# A Nanobody Interface on the Sulfurtransferase GlpE

The target is thiosulfate sulfurtransferase GlpE from Planctomycetia; the sequence used may be a single domain of it.

Target sequence: MKTLTADQLKTRQNQGERLTLINTLNEENFEKTKIPGSLNIPLEAADFEKRVEQAIGGKNQPVVVYCASSQCPSSDKAAKKLDEAGFTAVYDFEGGAEQWQEEGGHLATA

Starting nanobody, the binder: DVQLQASGGGSVQAGGSLRLSCVASQNDVFDVLAGWYRQVPGSQRERVALILLDSPFYAGSVEGRFTISRDNAKNSIYLQMNNLKPEDSAVYYCRALSGGIYWGQGTQVTVSS

Predicted starting complex, target first:
Amino acid sequence: MKTLTADQLKTRQNQGERLTLINTLNEENFEKTKIPGSLNIPLEAADFEKRVEQAIGGKNQPVVVYCASSQCPSSDKAAKKLDEAGFTAVYDFEGGAEQWQEEGGHLATA
Amino acid sequence: DVQLQASGGGSVQAGGSLRLSCVASQNDVFDVLAGWYRQVPGSQRERVALILLDSPFYAGSVEGRFTISRDNAKNSIYLQMNNLKPEDSAVYYCRALSGGIYWGQGTQVTVSS
């Protein structure tokens, strides 16, 4: 798995890559940290890997995981779990919702 | 929409203590990411302490001297500042991420030699 900054994520999206963004927090915290267009699949879900595979259309599709900030271990753990499960294009957006907001992005309102 | 109000600043001698408080106008504002920043004139705000979910993190310059805490029943976070040094003198701001980034107004801390 690889890491991304907000600039790198923006660059890849501008180059036409379809990157599914997955927020790995629980539902309550997702509502406070949602990057528009992203999905919520909590790391603690029993079927986490299966739900991610279904959401992105196969283990060979690119996927970006994120959580609240660079201090949040949830997305790093999620990225490692997916990598070990055979997902081939896993990215960890380490800066998360905080970096997105700080760099001019908007968070979704509930 | 969300309003944060910081208080508890003041003047103390080096080695003293102060406790800052920040109260939010709504419930659950401090649940995800909340913290304290400080700024001296002419410099950028620097992160002092934060709580991410339930885990505290500190700048190296304050670790062991400052403690951040949260009281959800009072919609508040706090910064307990012990063993204060003149270099801790600054305006302190609280900050939260909850569907947006919100800042409190500053509270002045002045530490004299």

The structures described here, and every judgement about binding, were computed with a structure prediction model that scores interfaces; none of it was measured. Residues are numbered sequentially along each chain, not by an antibody scheme.

## The end of CDR3, beside the target's C-terminal helix and tail

The first step is the mutation Ile101→Glu, near the end of the binder's CDR3. In the starting design, Ile101 rests against Gln101 and Glu102 on a helix of the target. The mutation is strongly disfavored by the calculation, and the starting design remains the running best. The model finds no placement it trusts for this variant, so no new contacts can be read. A likely reason is charge: the new acid would sit close to the target's own acid, Glu102, where a nonpolar side chain had been.

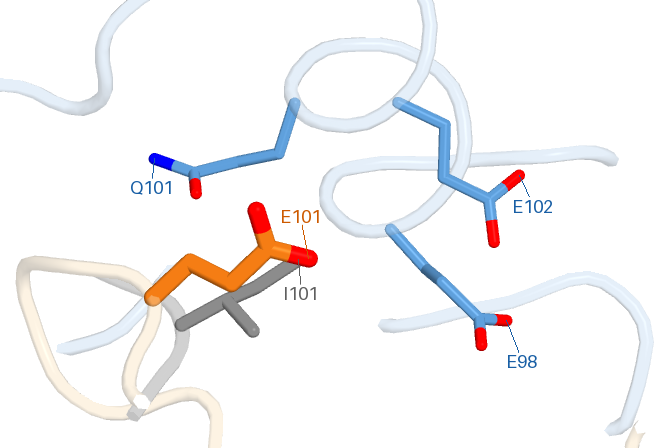
Close-up of Ile101→Glu, with the old side chain in gray, the new one in orange and the target's Glu98, Gln101 and Glu102 in blue. Dashes in these pictures mark polar contacts in a single prediction; the description keeps to bonds found in a majority of the models.

The next step is Gly99→Arg, two residues earlier in CDR3. Gly99 has no side chain to offer, but its backbone hydrogen-bonds to the backbone of the target's Lys32. The mutation is predicted to be beneficial, and Arg99 is carried forward in the running best. The backbone bond to Lys32 survives, while the new side chain lies along Lys32 and Ala110 and hydrogen-bonds to the backbone of Glu31, all on the target. The gain probably comes from the added side chain, which makes contacts that glycine cannot.

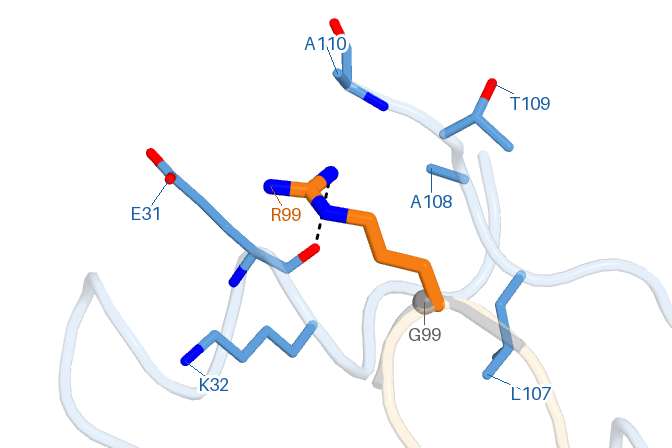
Close-up of Gly99→Arg with the target's Glu31, Lys32, Leu107, Ala108, Thr109 and Ala110.

## CDR1 and CDR2 at the Lys32 and Gln71 regions

Two mutations in CDR1 come together: Asp28→Ser/Val32→Ile. Asp28 of the binder makes a hydrogen bond through its backbone to the target's Lys32, and Val32 nestles against the target's Asn29, Lys32 and Thr33. The pair is computed to be highly unfavorable, and the running best is unchanged. Ile32 keeps all three of valine's neighbors, whereas Ser28 only grazes Lys32 and the hydrogen bond is gone. The extra bulk of isoleucine may fit poorly, but these contacts do not explain so large a loss, nor can it be assigned to either mutation.

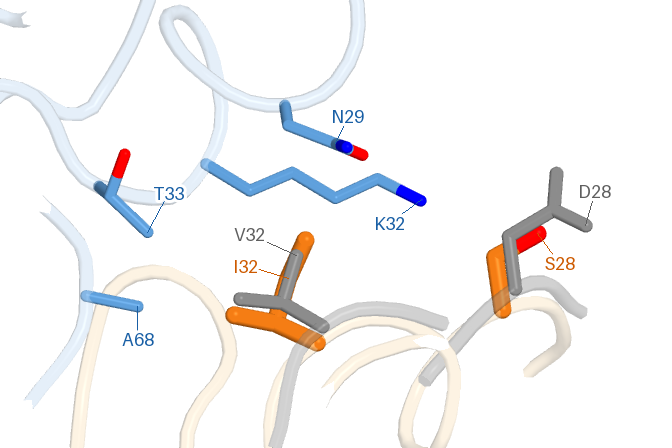
Close-up of Val32→Ile and Asp28→Ser with the target's Asn29, Lys32, Thr33 and Ala68.

In CDR2, the step is Leu52→Arg. Leu52 lies against Gln71 and Cys72 in a loop of the target. By the model, the variant is far less likely to bind than the running best, which stays in place. Its predicted pose is too uncertain to supply contacts. The plausible cause is that a long, charged side chain replaces a compact nonpolar one at a spot where leucine had been making close contact.

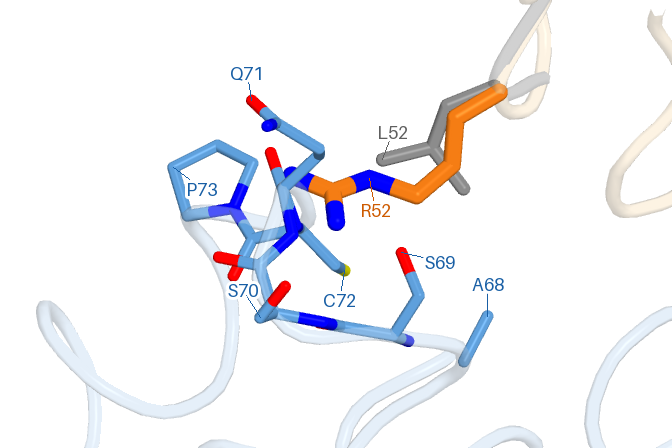
Close-up of Leu52→Arg, the variant laid onto the earlier design's pose, with the target's Ala68, Ser69, Ser70, Gln71, Cys72 and Pro73.

## The tip of CDR3 over Lys32

Attention returns to CDR3 with Ser98→Phe. Ser98 has only a glancing contact with the target's Lys32. The calculation favors the mutation, and Phe98 joins Arg99 in the running best. The phenyl ring now covers part of Lys32, although the backbone hydrogen bond from the binder's Asp28 to that same lysine is lost. The larger, aromatic surface presumably more than repays the lost bond.

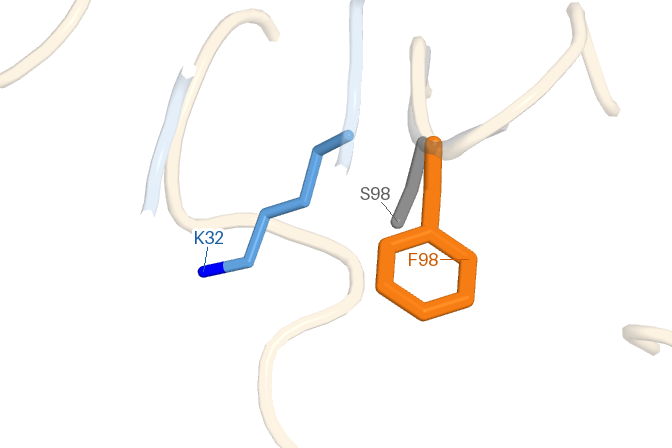
Close-up of Ser98→Phe with the target's Lys32.

The following step is Arg99→Glu, which reverses the charge of the side chain next door. In the running best, Arg99 lies against the target's Lys32 and Ala110 and keeps its backbone-to-backbone bond with Lys32. The mutation is predicted to be strongly deleterious, so Arg99 stays. Yet Glu99 retains the backbone bond, touches Lys32 and Thr109, and uses its side chain to hydrogen-bond to the backbone of Ala110. The contact list therefore does not explain the drop; one possibility is that a negative charge is unwelcome near the target's acidic Glu31.

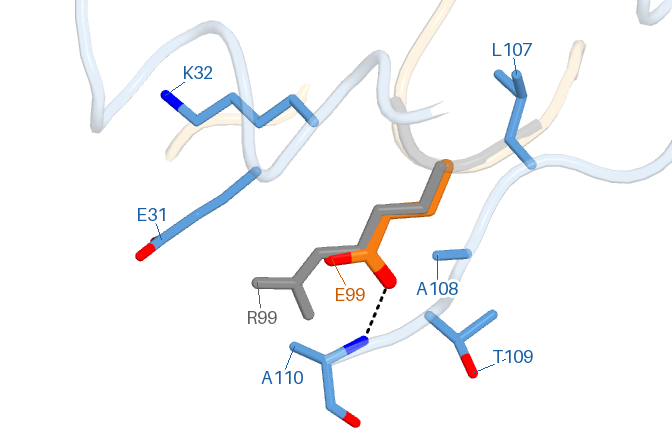
Close-up of Arg99→Glu with the target's Glu31, Lys32, Leu107, Ala108, Thr109 and Ala110.

## The acidic residues of CDR1

Asp31→Gly removes a charged side chain from CDR1. Asp31 forms a salt bridge with the target's Lys32 but also sits near the target's Glu28, which has the same charge. The change is predicted to be neutral, and the running best keeps Asp31. Gly31 has only slight contact with the target's Asn29 and Lys32. Losing an attraction and a repulsion at once may leave the balance nearly even.

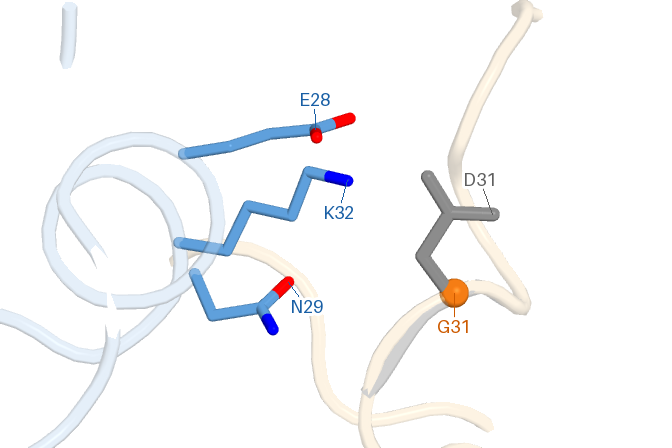
Close-up of Asp31→Gly with the target's Glu28, Asn29 and Lys32.

Asp28→Glu keeps the charge and lengthens the side chain. At this stage the binder's Asp28 is near the target's Glu28, another acid, and has no favorable contact of note. Here too the calculation sees essentially no difference, and Asp28 is retained. The binder's new Glu28 reaches the target's Lys32, touching it and forming a salt bridge, and the binder's Asp31 no longer lies close to the target's Glu28. Why these apparent improvements bring no predicted gain is not clear from the contacts.

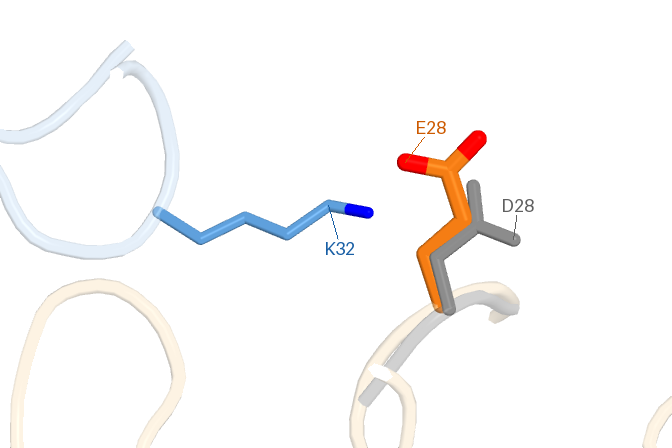
Close-up of Asp28→Glu with the target's Lys32.

## The center of CDR3

Leu97→Tyr alters a residue in the middle of CDR3 that lies against the target's Glu98. The mutation is strongly disfavored by the calculation, and Leu97 remains. No dependable pose emerges, so the fate of the contact is unknown. Tyrosine is larger than leucine and carries a polar hydroxyl group, and either property could make it a poor fit here.

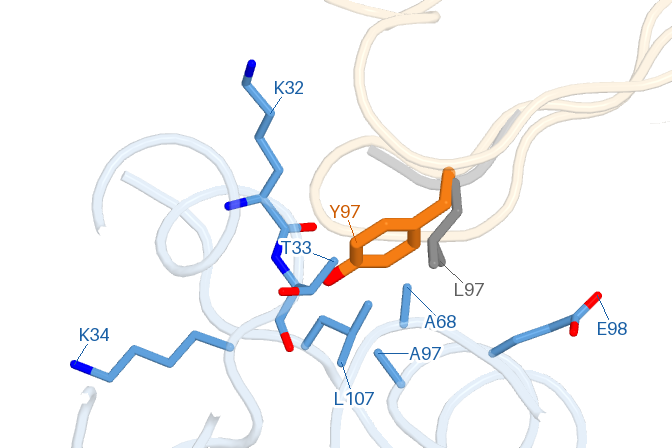
Close-up of Leu97→Tyr, the variant laid onto the earlier design's pose, with the target's Lys32, Thr33, Lys34, Ala68, Ala97, Glu98 and Leu107.

One residue along, the step is Phe98→Pro, at the ring that covers the target's Lys32. It is computed to be highly unfavorable relative to the running best, which keeps Phe98. The model cannot place the variant with confidence. Proline lacks the aromatic surface and also stiffens the backbone, so either the lost contact or a changed loop shape may be responsible.

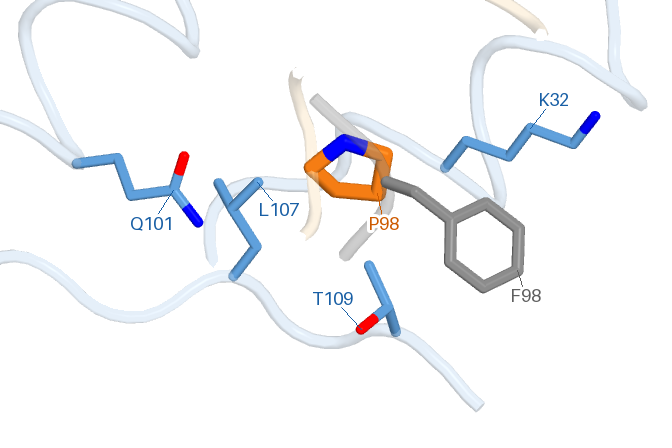
Close-up of Phe98→Pro with the target's Lys32, Gln101, Leu107 and Thr109.

Asp28→Ser/Leu97→Val joins a CDR1 mutation to one in CDR3. The binder's Asp28 is still near the target's Glu28, and Leu97 still rests on the target's Glu98. By the model, the double variant is much less likely to bind, and neither mutation is kept. Its contacts cannot be read reliably. Valine is shorter than leucine and may fill the space at position 97 less well, but the pairing prevents a firm assignment.

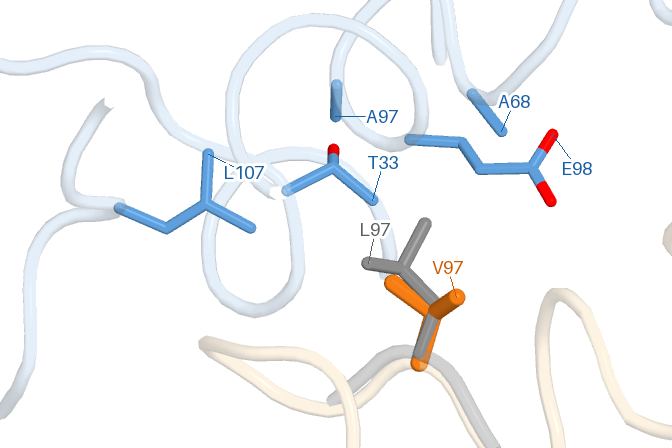
Close-up of Leu97→Val, the variant laid onto the earlier design's pose, with the target's Thr33, Ala68, Ala97, Glu98 and Leu107.

Arg99→Gly restores the original glycine, now beside Phe98. At stake are the arginine side chain's contacts with the target's Lys32 and Ala110. The reversal is predicted to be strongly deleterious, and Arg99 stays in the running best. Only the backbone bond to Lys32 is left. The loss fits the idea that the arginine side chain contributes, though the contacts do not show why removing it now looks so costly.

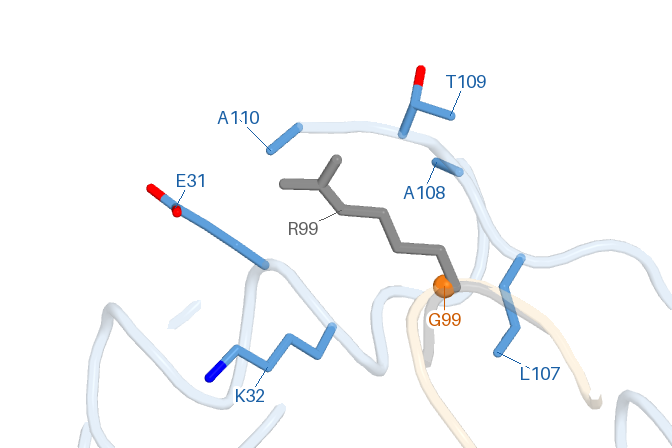
Close-up of Arg99→Gly with the target's Glu31, Lys32, Leu107, Ala108, Thr109 and Ala110.

## CDR1 and CDR2 facing Glu98 and the Gln71 loop

The next step is Leu33→Tyr/Leu50→Pro. Leu33, in CDR1, lies against the target's Glu98; Leu50, in CDR2, makes only marginal contact with the target's Gln71. The pair is disfavored by the calculation, and both leucines remain. Tyr33 touches the target's Ser69, Gln71 and Glu98 and hydrogen-bonds to Gln71, while Pro50 adds nothing new. Meanwhile, the binder's Leu97 shifts from the target's Glu98 to Thr33. That displacement may outweigh the new contacts, but the two mutations cannot be separated.

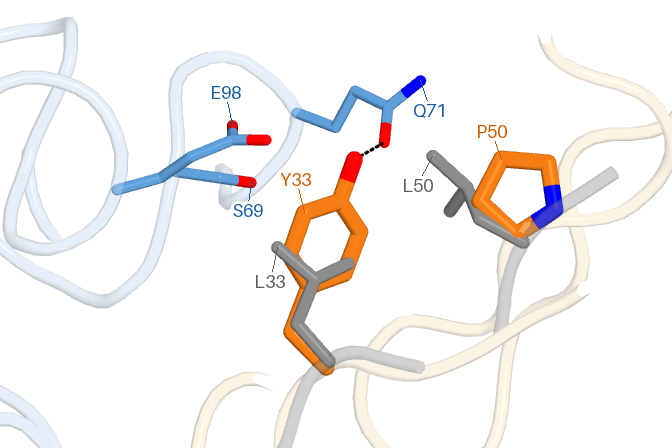
Close-up of Leu33→Tyr and Leu50→Pro with the target's Ser69, Gln71 and Glu98.

Leu52→Asn/Phe98→Asp replaces two nonpolar side chains with polar ones. Leu52 sits on the target's Gln71 and Cys72, and Phe98 on its Lys32. The double variant is computed to be unfavorable, so the running best is unchanged. Asn52 retains both neighbors and adds hydrogen bonds to Ser69 and to the backbone of Gln71. Asp98 still touches Lys32, and the backbone bond from the binder's Asp28 to Lys32 returns. The loss of nonpolar surface may cost more than these polar contacts return, though which position matters more is unresolved.

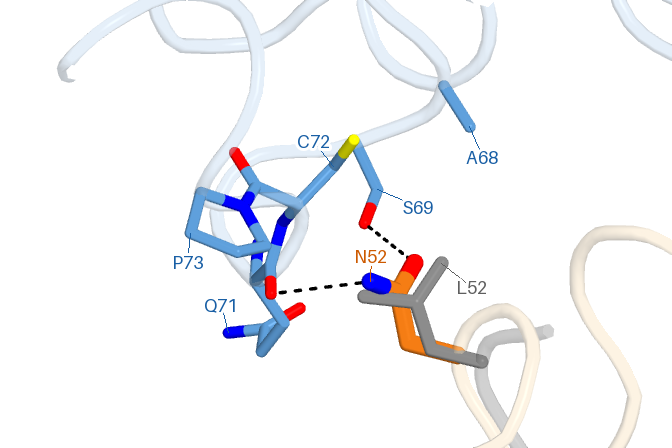
Close-up of Leu52→Asn with the target's Ala68, Ser69, Gln71, Cys72 and Pro73.

Asp31→His/Leu33→Asp changes two nearby CDR1 residues. Asp31 has its salt bridge to the target's Lys32 and its uneasy proximity to the target's Glu28; Leu33 covers part of the target's Glu98. Together the mutations are predicted to be strongly deleterious, and neither is adopted. The model offers no reliable pose. An aspartate at position 33 would put a negative charge near the target's negative Glu98, a plausible source of trouble, although the histidine may contribute too.

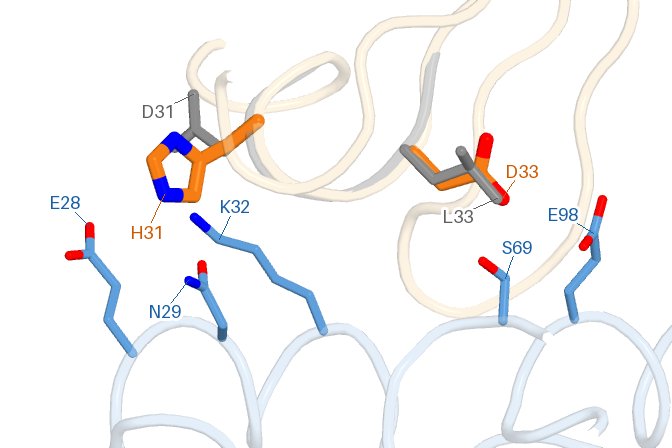
Close-up of Asp31→His and Leu33→Asp, the variant laid onto the earlier design's pose, with the target's Glu28, Asn29, Lys32, Ser69 and Glu98.

## The charged base of CDR3

Arg95→Met removes a positive charge at the start of CDR3. Arg95 forms salt bridges with the target's Glu98 and Glu102 and also lies against Glu98. The calculation strongly disfavors the mutation, and Arg95 is retained. With no trustworthy pose, the new contacts remain unknown. The simplest inference is that methionine, being uncharged, cannot replace the attraction to two acids.

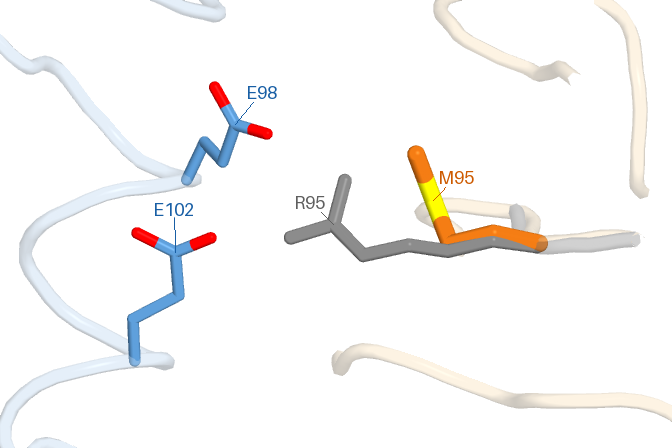
Close-up of Arg95→Met, the variant laid onto the earlier design's pose, with the target's Glu98 and Glu102.

## CDR1 and CDR3 around the central helix

Asp31→Glu/Leu97→Met makes two fairly conservative mutations. The binder's Asp31 pairs with the target's Lys32 near the target's Glu28, and Leu97 rests on the target's Glu98. The model finds the pair far less likely to bind, and the running best stands. Still, Glu31 of the binder keeps the salt bridge and the nearby like charge, while Met97 touches Ala97 as well as Glu98 on the target. These contacts give no explanation for the loss. Methionine's longer, more flexible side chain may suit the site less well, but its effect is not isolated.

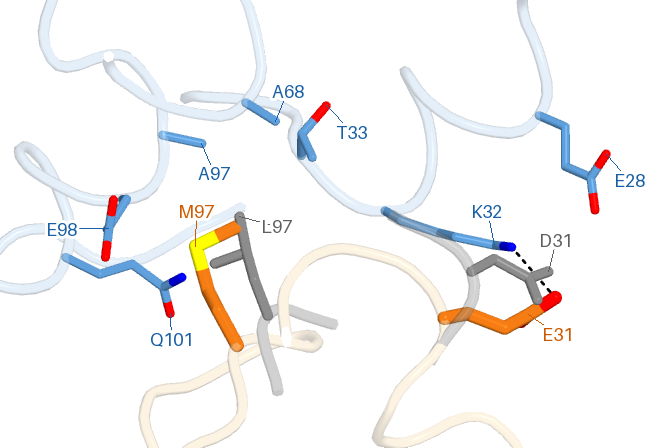
Close-up of Leu97→Met and Asp31→Glu with the target's Glu28, Lys32, Thr33, Ala68, Ala97, Glu98 and Gln101.

In Val32→Leu/Gly100→Asn, the valine lies among the target's Asn29, Lys32 and Thr33, while Gly100 only brushes Gln101 and Leu107 of the target. The combination is computed to be highly unfavorable, and both original residues stay. Leu32 keeps Asn29 and Lys32 but exchanges Thr33 for Ala68; Asn100 gains a hydrogen bond to Gln101. Added bulk at either position could disturb the fit, and the extra hydrogen bond evidently does not compensate in the prediction.

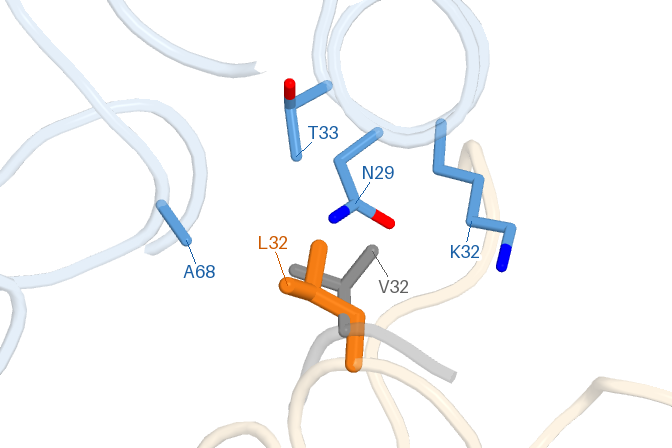
Close-up of Val32→Leu with the target's Asn29, Lys32, Thr33 and Ala68.

## The edges of CDR1 and CDR2

Asp28→Gly/Leu50→Gln touches two positions with little favorable contact. The binder's Asp28 is close to the like-charged Glu28 of the target, and Leu50 only skims the target's Gln71. The pair is predicted to be beneficial, and both mutations enter the running best. Gln50 hydrogen-bonds to Gln71, while Gly28 has just a slight contact with Lys32. A polar partner for a polar residue is a reasonable explanation, and relief of the acid-to-acid repulsion may help, but the shares of the two mutations are unknown.

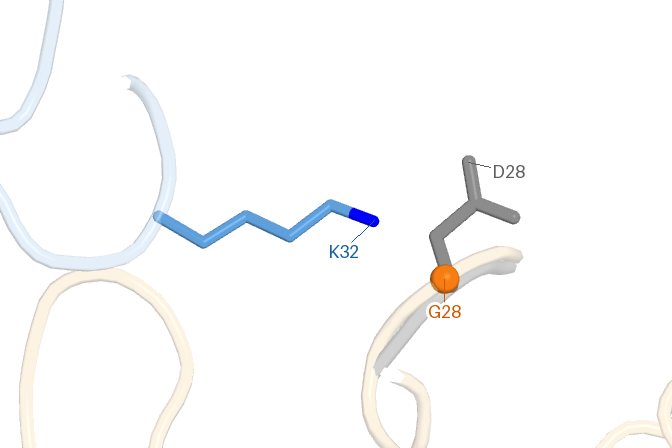
Close-up of Asp28→Gly with the target's Lys32.

## The resulting interface

The overall best design is this last running best, which combines Gly99→Arg, Ser98→Phe, Asp28→Gly and Leu50→Gln. It is computed to be far more favorable than the starting nanobody, with moderate confidence in its predicted interface.

Final design: DVQLQASGGGSVQAGGSLRLSCVASQNGVFDVLAGWYRQVPGSQRERVAQILLDSPFYAGSVEGRFTISRDNAKNSIYLQMNNLKPEDSAVYYCRALFRGIYWGQGTQVTVSS

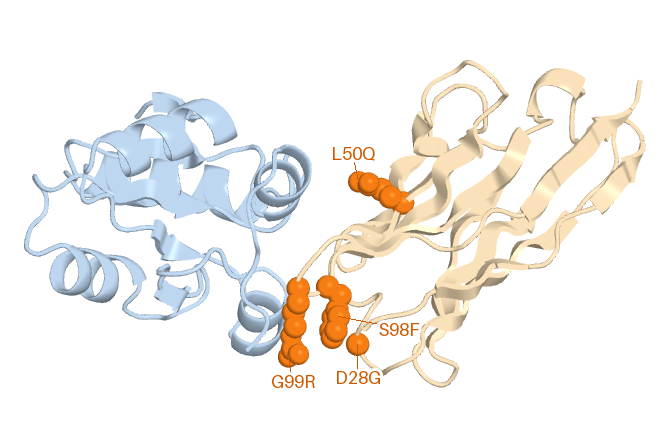
The whole final complex, with the target in pale blue, the binder in pale orange and the side chains that differ from the start as orange spheres.

## What this target wants from a binder

The predictions favor a CDR3 that combines positive charge with nonpolar surface. Arg95 should stay positive to face the target's Glu98 and Glu102. Leu97 appears closely matched to its site: tyrosine fails alone, and valine and methionine fail in pairs. At position 98, a broad aromatic side chain suits the target's Lys32 better than serine or proline; aspartate also fares worse, but only alongside another mutation. Arginine is preferred to glycine or glutamate at position 99, and Ile101 should not become an acid.

In CDR2, a nonpolar Leu52 is favored against Gln71 and Cys72. Arginine there is strongly disfavored, and asparagine is disfavored in a pair. Glutamine at position 50 is promising for its hydrogen bond to Gln71, although it was tested only with Gly28.

CDR1 calls for more caution. Val32 and Leu33 are best kept, since every change to them lowers the prediction, but always with a partner mutation. Asp31 seems dispensable on its own despite its salt bridge. Position 28 accepts glutamate without loss, and glycine within a successful pair; serine appears only in unsuccessful pairs.

Above all, the predictions advise against placing acids near the target's Glu98 and Glu102, and against trading well-fitted nonpolar side chains for new hydrogen bonds. More contacts do not, by themselves, mean a better predicted binder.